Design review of a minibinder against a UspA domain-containing protein

The target is a UspA domain-containing protein, with this sequence: MKTIVLAYDESPEAGRALEKTVELAKVLSATVVVTSVAPVMHFAGRGIGPYDPADPPGRHRELAHDAVAILTEQGIVAKAVTALGEPGHTIVELADQEKAEMIVLGMSHHPHLSRIFGSVSEDVAHHAHCDVLLVH

The starting binder is an 87-residue minibinder: MSDDYDDDEFRISREALREIFEAIAEAGDNSARFIRRIVRALADNGFDERVLRQMQELVDEDGEGPDAKELFERFLRAFREELRRRR

Computed backbone of the complex, before any changes:
Amino acid sequence: MKTIVLAYDESPEAGRALEKTVELAKVLSATVVVTSVAPVMHFAGRGIGPYDPADPPGRHRELAHDAVAILTEQGIVAKAVTALGEPGHTIVELADQEKAEMIVLGMSHHPHLSRIFGSVSEDVAHHAHCDVLLVH
Amino acid sequence: MSDDYDDDEFRISREALREIFEAIAEAGDNSARFIRRIVRALADNGFDERVLRQMQELVDEDGEGPDAKELFERFLRAFREELRRRR
């Protein structure tokens, strides 16, 4: 059975990625794994937890559930996977574990100068072992 | 309404697990306190016994050395205790 991994967040591009995933899952008779990844932070000596307090895993759980609800309302078999890790690498690792045929994600919109490198979409595109659809 | 909260899947990547254990090792004498803080943070965010099994599998698969296994055992005990307190 075909599996699509949808990497999801609150951005407008992620909303369009979700809409595209609905279309593709119907055409391909695919199941969907929705993931939202909370970034892990290196925190030796700083007292910060294993994640960014401004971007906690609980928020990502809510995001993944929201997308799954939309997908299941459309009759698509879907599950949520909330993850902690480096977002791009974690998405690729999950897709490998799920033997996904495709990863769908929106084009990242990070603050320009502080995070241009290492954007999630760039990491996924360079490291994925399956097809990647970047939705603008 | 949603009955599948217990079916939610949480995962920690191999890189994140490695970073957590590196941070615990760097904590030295403060490692016990640091372990408890990490464990509480994860439990607060819905990470549960399923994540413990994932962590064990990742450690076994990577073939980490004896030092990493000892840190994992300390972490696992603390996580299990924390989850027990929350029931």

All structures and effects on binding described here are computed estimates, and none has been tested experimentally.

The first variant is D7->N + D8->E + E9->Q + N45->Q. Binder D7 has no steady contact, and D8 meets target R61 and H65. Binder E9 pairs with the backbone of target A80 and T82 and forms a salt bridge with K79, but lies near E98. In the binder's second helix, N45 touches target Y51, P57 and G58. Adding these swaps should make predicted binding tighter, and the variant becomes the template, the design on which further swaps are made. N7 gains backbone hydrogen bonding to target A80, Q9 keeps the strand pairing without a like charge near E98, and Q45 keeps the old contacts. Longer pairing and less repulsion may explain the gain, though no swap is isolated.

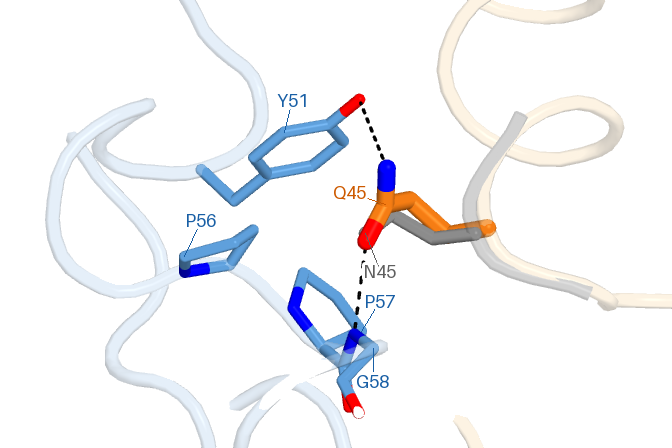
N45->Q beside target Y51, P56, P57 and G58, with the old side chain gray, the new one orange and target residues blue. Here and below, any dashes link polar atoms that lie close in one sampled model; the text follows the consensus of the predictions, so the two can differ.

In R11->F + E15->Y, the binder's strand residue R11 starts against target V81 and L94, with polar links to Q97 and E98, while E15 in the first helix only grazes target E86 and H89. The variant is predicted to be affinity-enhancing, and both swaps are kept. F11 lies against target A83, T90, E93, L94 and Q97, and Y15 reaches V40, H42 and E86. Burying rings against these partly nonpolar surfaces plausibly outweighs the lost salt bridge to E98.

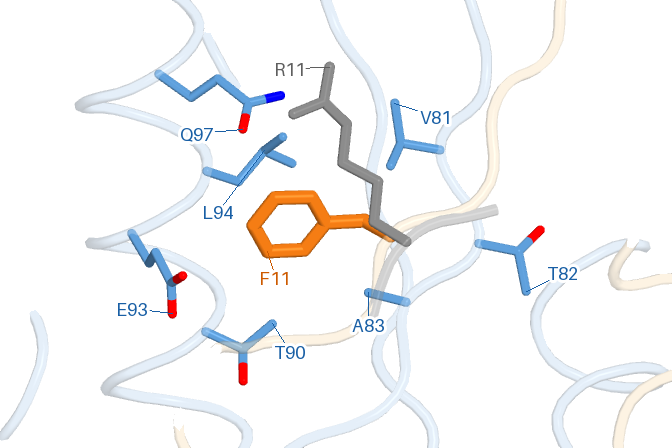
R11->F with target A83, T90, E93, L94 and Q97.

F10->P + F11->K changes neighboring binder strand residues: F10 rests on target R61 and T82, and F11 covers the patch around L94. The predicted direction for binding is sharply downward, and the template stays. The binder cannot be placed reliably, so there are no new contacts to read. Proline may distort the strand, and lysine probably replaces the ring's packing poorly.

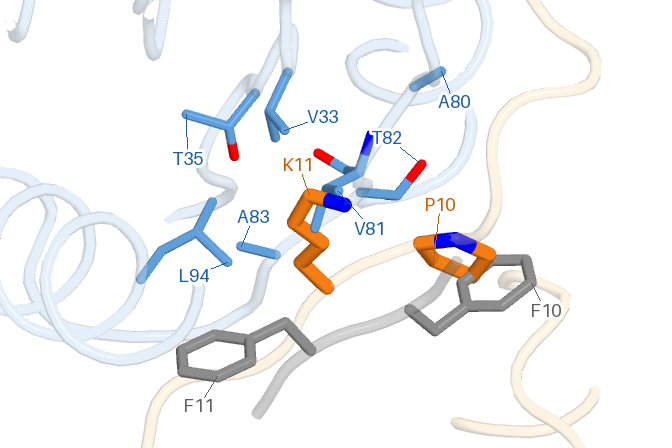
F10->P + F11->K laid onto the template's pose, with target A80, V81, T82, A83 and L94.

R14->K + Q45->E alters a binder arginine that forms a salt bridge with target E93 and a glutamine that meets target Y51, P57 and G58. Modeled binding after these swaps is weaker, and neither is kept. K14 still touches E93 but loses the salt bridge, whereas E45 retains the glutamine's contacts. The lost ion pair is the visible suspect, although the new charge at 45 could also carry a cost.

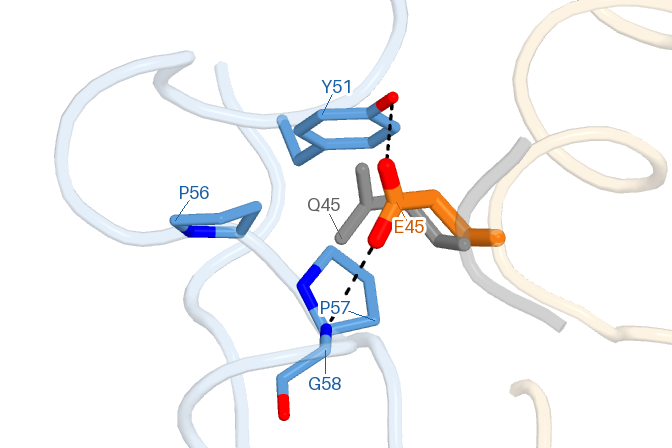
Q45->E with target Y51, P56, P57 and G58.

F11->M + L42->M replaces the binder's ring near target L94 and its second-helix leucine on target P50. For this pair, the predicted verdict is strongly unfavorable, so the template stands. No dependable bound arrangement emerges. Methionine is also hydrophobic, which suggests that shape matters at one or both sites.

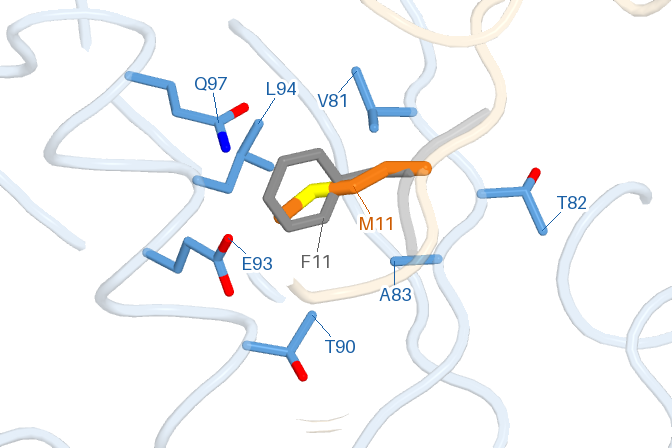
F11->M with target A83, T90, E93, L94 and Q97.

E19->T changes a residue of the binder's first helix that leans on target H42. Computed affinity increases relative to the template, and the swap is carried forward. T19 touches target V40 as well as H42, and binder I12 picks up target L84. The short, branched threonine probably suits the nonpolar valine better than a long, charged side chain does.

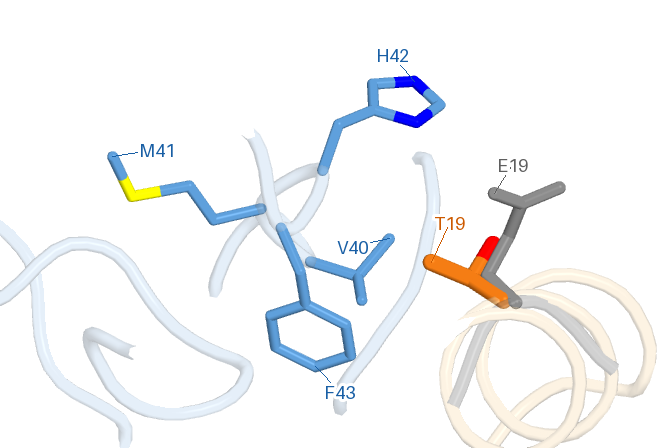
E19->T with target V40, M41, H42 and F43.

In Y15->D + R37->E, binder Y15 begins against target V40 and E86 with a hydrogen bond to H42, and R37 in the second helix just brushes target G47. Adding these swaps should leave predicted binding about the same, and they are not adopted. D15 and E37 make only marginal contact, while binder S13 gains a hydrogen bond to target T90. Either that bond compensates, or the tyrosine contributes less than its contacts suggest.

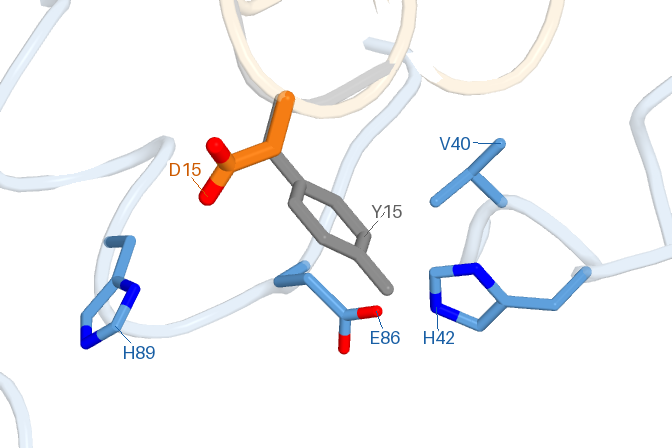
Y15->D with target V40, H42, E86 and H89.

L42->Q + Q45->N puts an amide in place of the binder leucine on target P50 and shortens the side chain that meets target Y51, P57 and G58. The variant is predicted to be strongly affinity-lowering and is dropped. Q42 leaves P50, N45 lacks the Y51 contacts, and binder I38 and E8 lose target F43 and H65, respectively. Since asparagine reaches Y51 in the starting design, losing the hydrophobic leucine is the likelier cause.

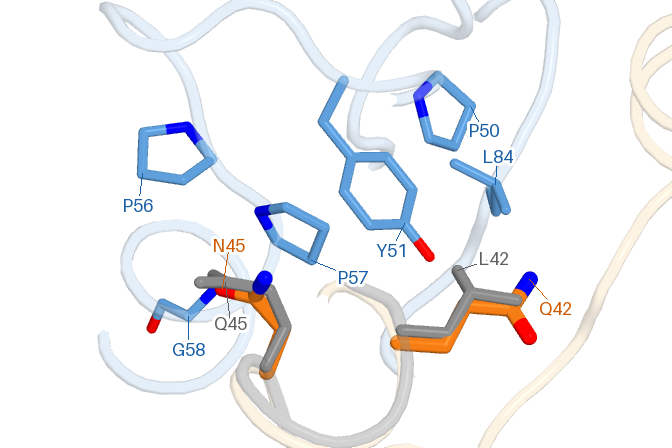
L42->Q + Q45->N with target P50, Y51, P57, G58 and L84.

Next comes Y5->D + F10->P + F11->W + Y15->D. Binder Y5 has no lasting contact, F10 touches target R61 and T82, F11 covers the target's L94 patch, and Y15 meets target V40, H42 and E86. The computed direction for binding is downward, leaving the template unchanged. W11 retains the patch and the strand pairing, but P10 loses R61, D15 sits near the acidic target E86 and E93, and binder Q9 lets go of target K79. Poorer packing along the strand and charge repulsion may both contribute.

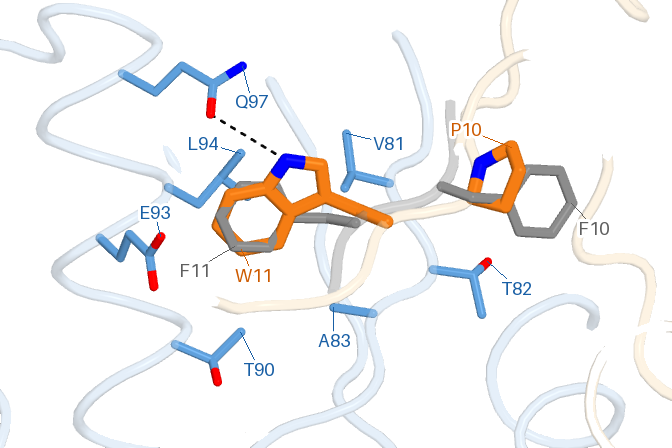
F10->P + F11->W with target V81, T82, A83, L94 and Q97.

F10->T + Y15->S + Q45->E + G46->L removes the binder rings on target R61 and V40, and changes Q45, beside target Y51, and the loop residue G46, which skims target R61. Binding after these swaps is expected to be weaker, and none is retained. T10 and S15 hardly reach the target. E45 forms a salt bridge with R61 and L46 rests against it, but binder E8 loses its own bridge there and binder R50 comes near that positive charge. The new contacts apparently fail to repay the losses.

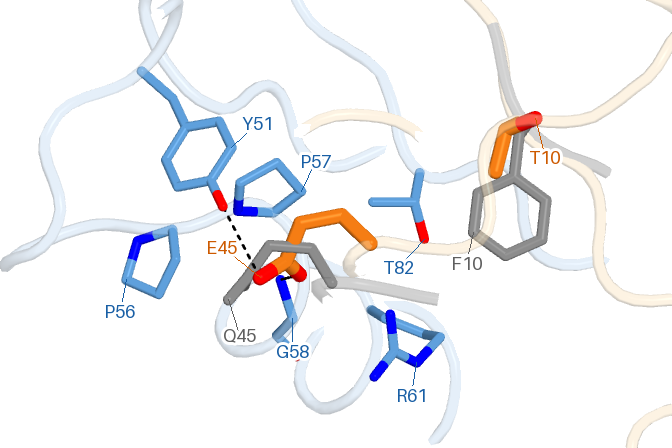
F10->T + Q45->E with target Y51, P57, G58, R61 and T82.

A23->D + F34->V changes residues in the binder's first and second helices that both lie against target F43. Looking at this pair, the predicted binding verdict is favorable, and it joins the template. D23 hydrogen-bonds to target H42 and the F43 backbone, V34 still touches F43, and binder R37 now does too, although I12 loses target L84. The aspartate probably secures the polar groups of this target loop, and the smaller valine may ease the fit around its ring.

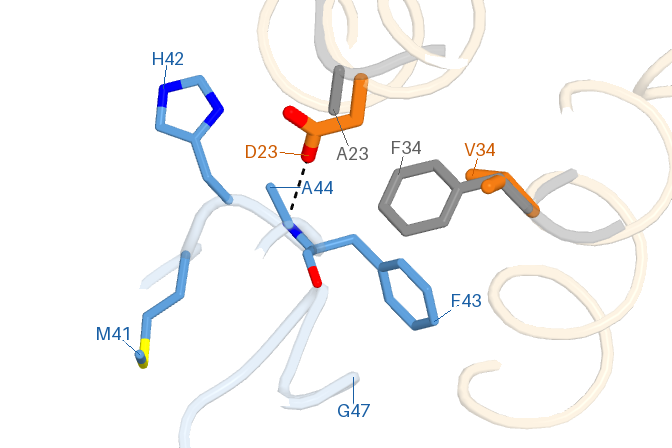
A23->D + F34->V with target M41, H42, F43, A44 and G47.

Y15->D alone removes the binder ring that rests on target V40 and E86. With the template as reference, modeled affinity is roughly maintained, and tyrosine stays. D15 touches E86, and binder S13 again gains a hydrogen bond to target T90. The ring looks dispensable here, hinting that F11 supplies most of the earlier gain from R11->F + E15->Y.

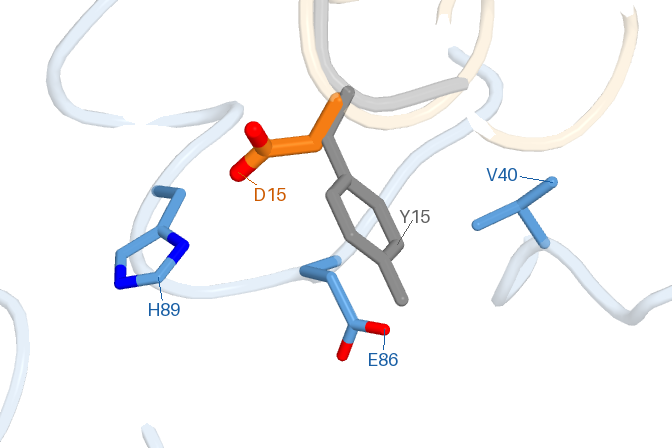
Y15->D with target V40, E86 and H89.

In S13->H + L58->N, binder S13, just after the strand, pairs with the backbone of target L84 and touches T90, while L58 in the third helix scarcely reaches target E93. Adding these swaps should make predicted binding much weaker, so they are discarded. H13 keeps the pairing and adds target H89 and E93, but binder R14 loses its backbone hydrogen bond to E93 and Y15 leaves target V40. Histidine may crowd the start of the first helix, or N58, which has no steady target contact, may unsettle the binder's own fold.

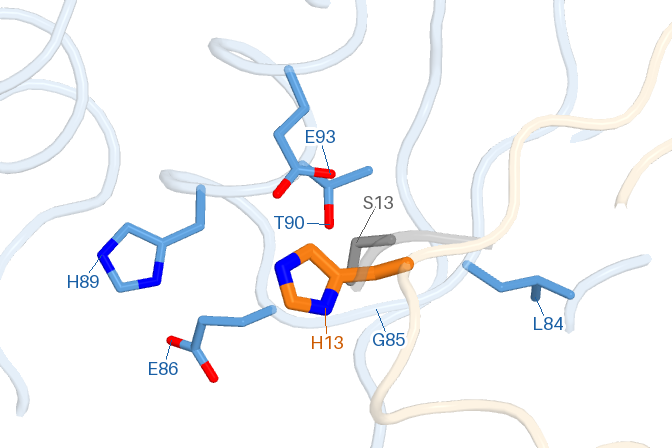
S13->H with target L84, H89, T90 and E93.

R37->A trims a binder arginine that lies against target F43. The variant is predicted to be affinity-preserving, and the template is unchanged. A37 still touches F43, so the long, charged side chain seems unnecessary.

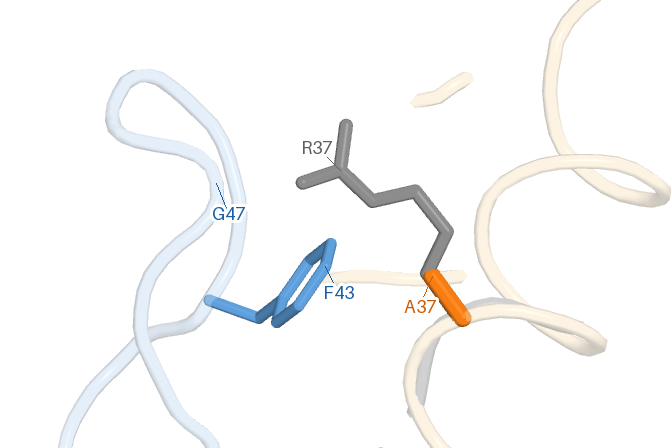
R37->A with target F43 and G47.

F11->Y + Y15->R adds a hydroxyl to the binder ring on the target's L94 patch and replaces the ring on target V40 and E86. Predicted binding moves in no clear direction, and neither swap is adopted. Y11 keeps the packing and adds hydrogen bonds to target E93 and Q97, while R15 gives up V40 and forms a salt bridge with E86. These polar bonds may do little more than replace bonds to water.

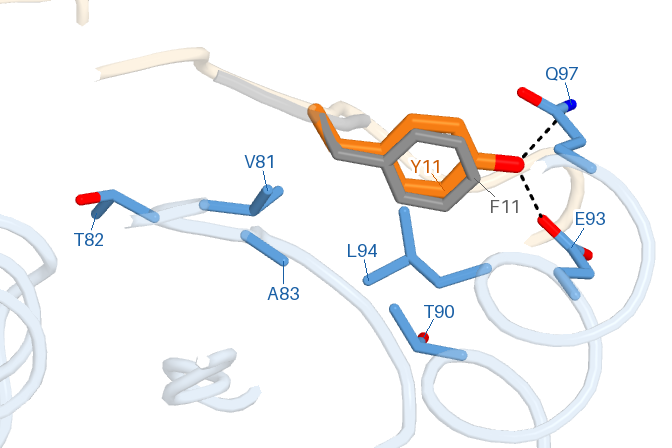
F11->Y with target A83, T90, E93, L94 and Q97.

In A16->K + R37->I + L42->F + R50->N, binder A16 starts against target V40 and L84, R37 against F43, L42 against P50, and R50 near the like-charged target R61. Computed binding after these swaps is far weaker, and the template holds. The model gives no trustworthy placement, so contacts cannot explain the result. Extra bulk at binder position 16 or 42 is a plausible cause, given how tolerant 37 appears.

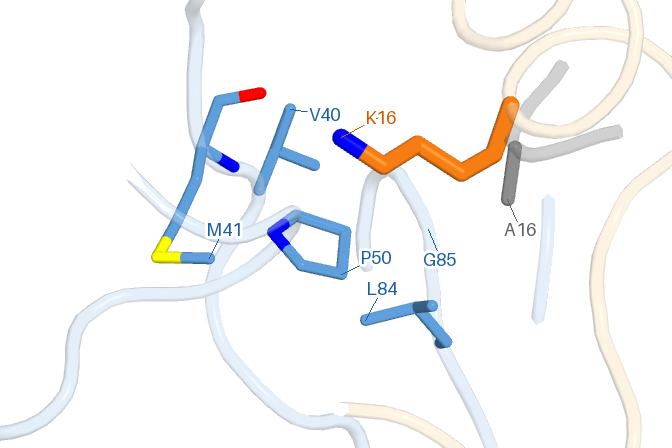
A16->K with target V40, M41, P50, L84 and G85.

Y15->F + R37->Q changes the binder tyrosine on target V40 and E86 and the arginine on target F43. For these swaps the predicted binding verdict is neutral, and the template remains. Both new residues keep the same partners, suggesting that neither the hydroxyl nor the positive charge is needed.

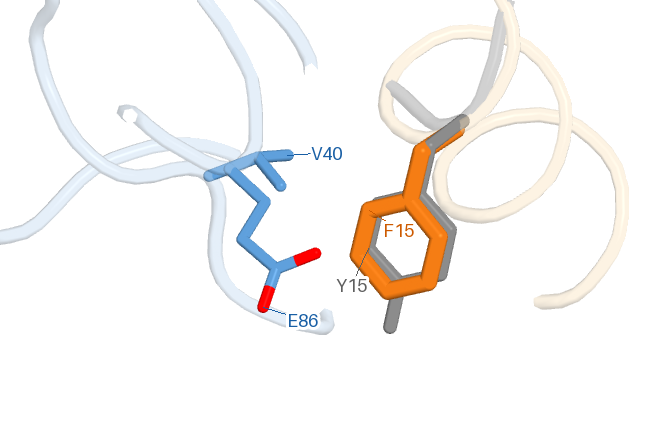
Y15->F with target V40 and E86.

The best design overall carries D7->N + D8->E + E9->Q + R11->F + E15->Y + E19->T + A23->D + F34->V + N45->Q. It is predicted to bind far better than the start, with a confidently modeled interface.

Its sequence is: MSDDYDNEQFFISRYALRTIFEDIAEAGDNSARVIRRIVRALADQGFDERVLRQMQELVDEDGEGPDAKELFERFLRAFREELRRRR

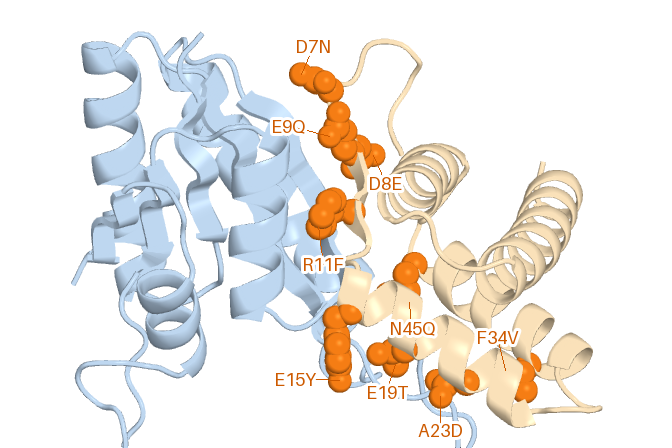
The final complex, with the target pale blue, the binder pale orange and side chains that differ from the start as orange spheres.

The predictions favor a binder whose positions 7, 9, 11 and 13 pair with the backbone of target A80, T82 and L84. The best design has neutral amides at 7 and 9, an acid at 8 for target R61, and phenylalanine at 10. An aromatic ring at binder 11 suits the patch around target L94, with tyrosine an apparent alternative to phenylalanine, and arginine at 14 pairs with target E93.

On the binder's helices, the predictions favor a small residue at 16 and threonine at 19 against target V40, aspartate at 23 together with valine at 34 around target H42 and F43, leucine at 42 on target P50, and glutamine at 45 beside target Y51. Binder positions 15 and 37 accept varied side chains. The binder changes to avoid are proline or threonine at 10, lysine or methionine at 11, bulk at 13 or 16, lysine at 14, glutamate at 45, and replacement of L42 or L58. Each appears only alongside other swaps, so its individual cost remains an inference.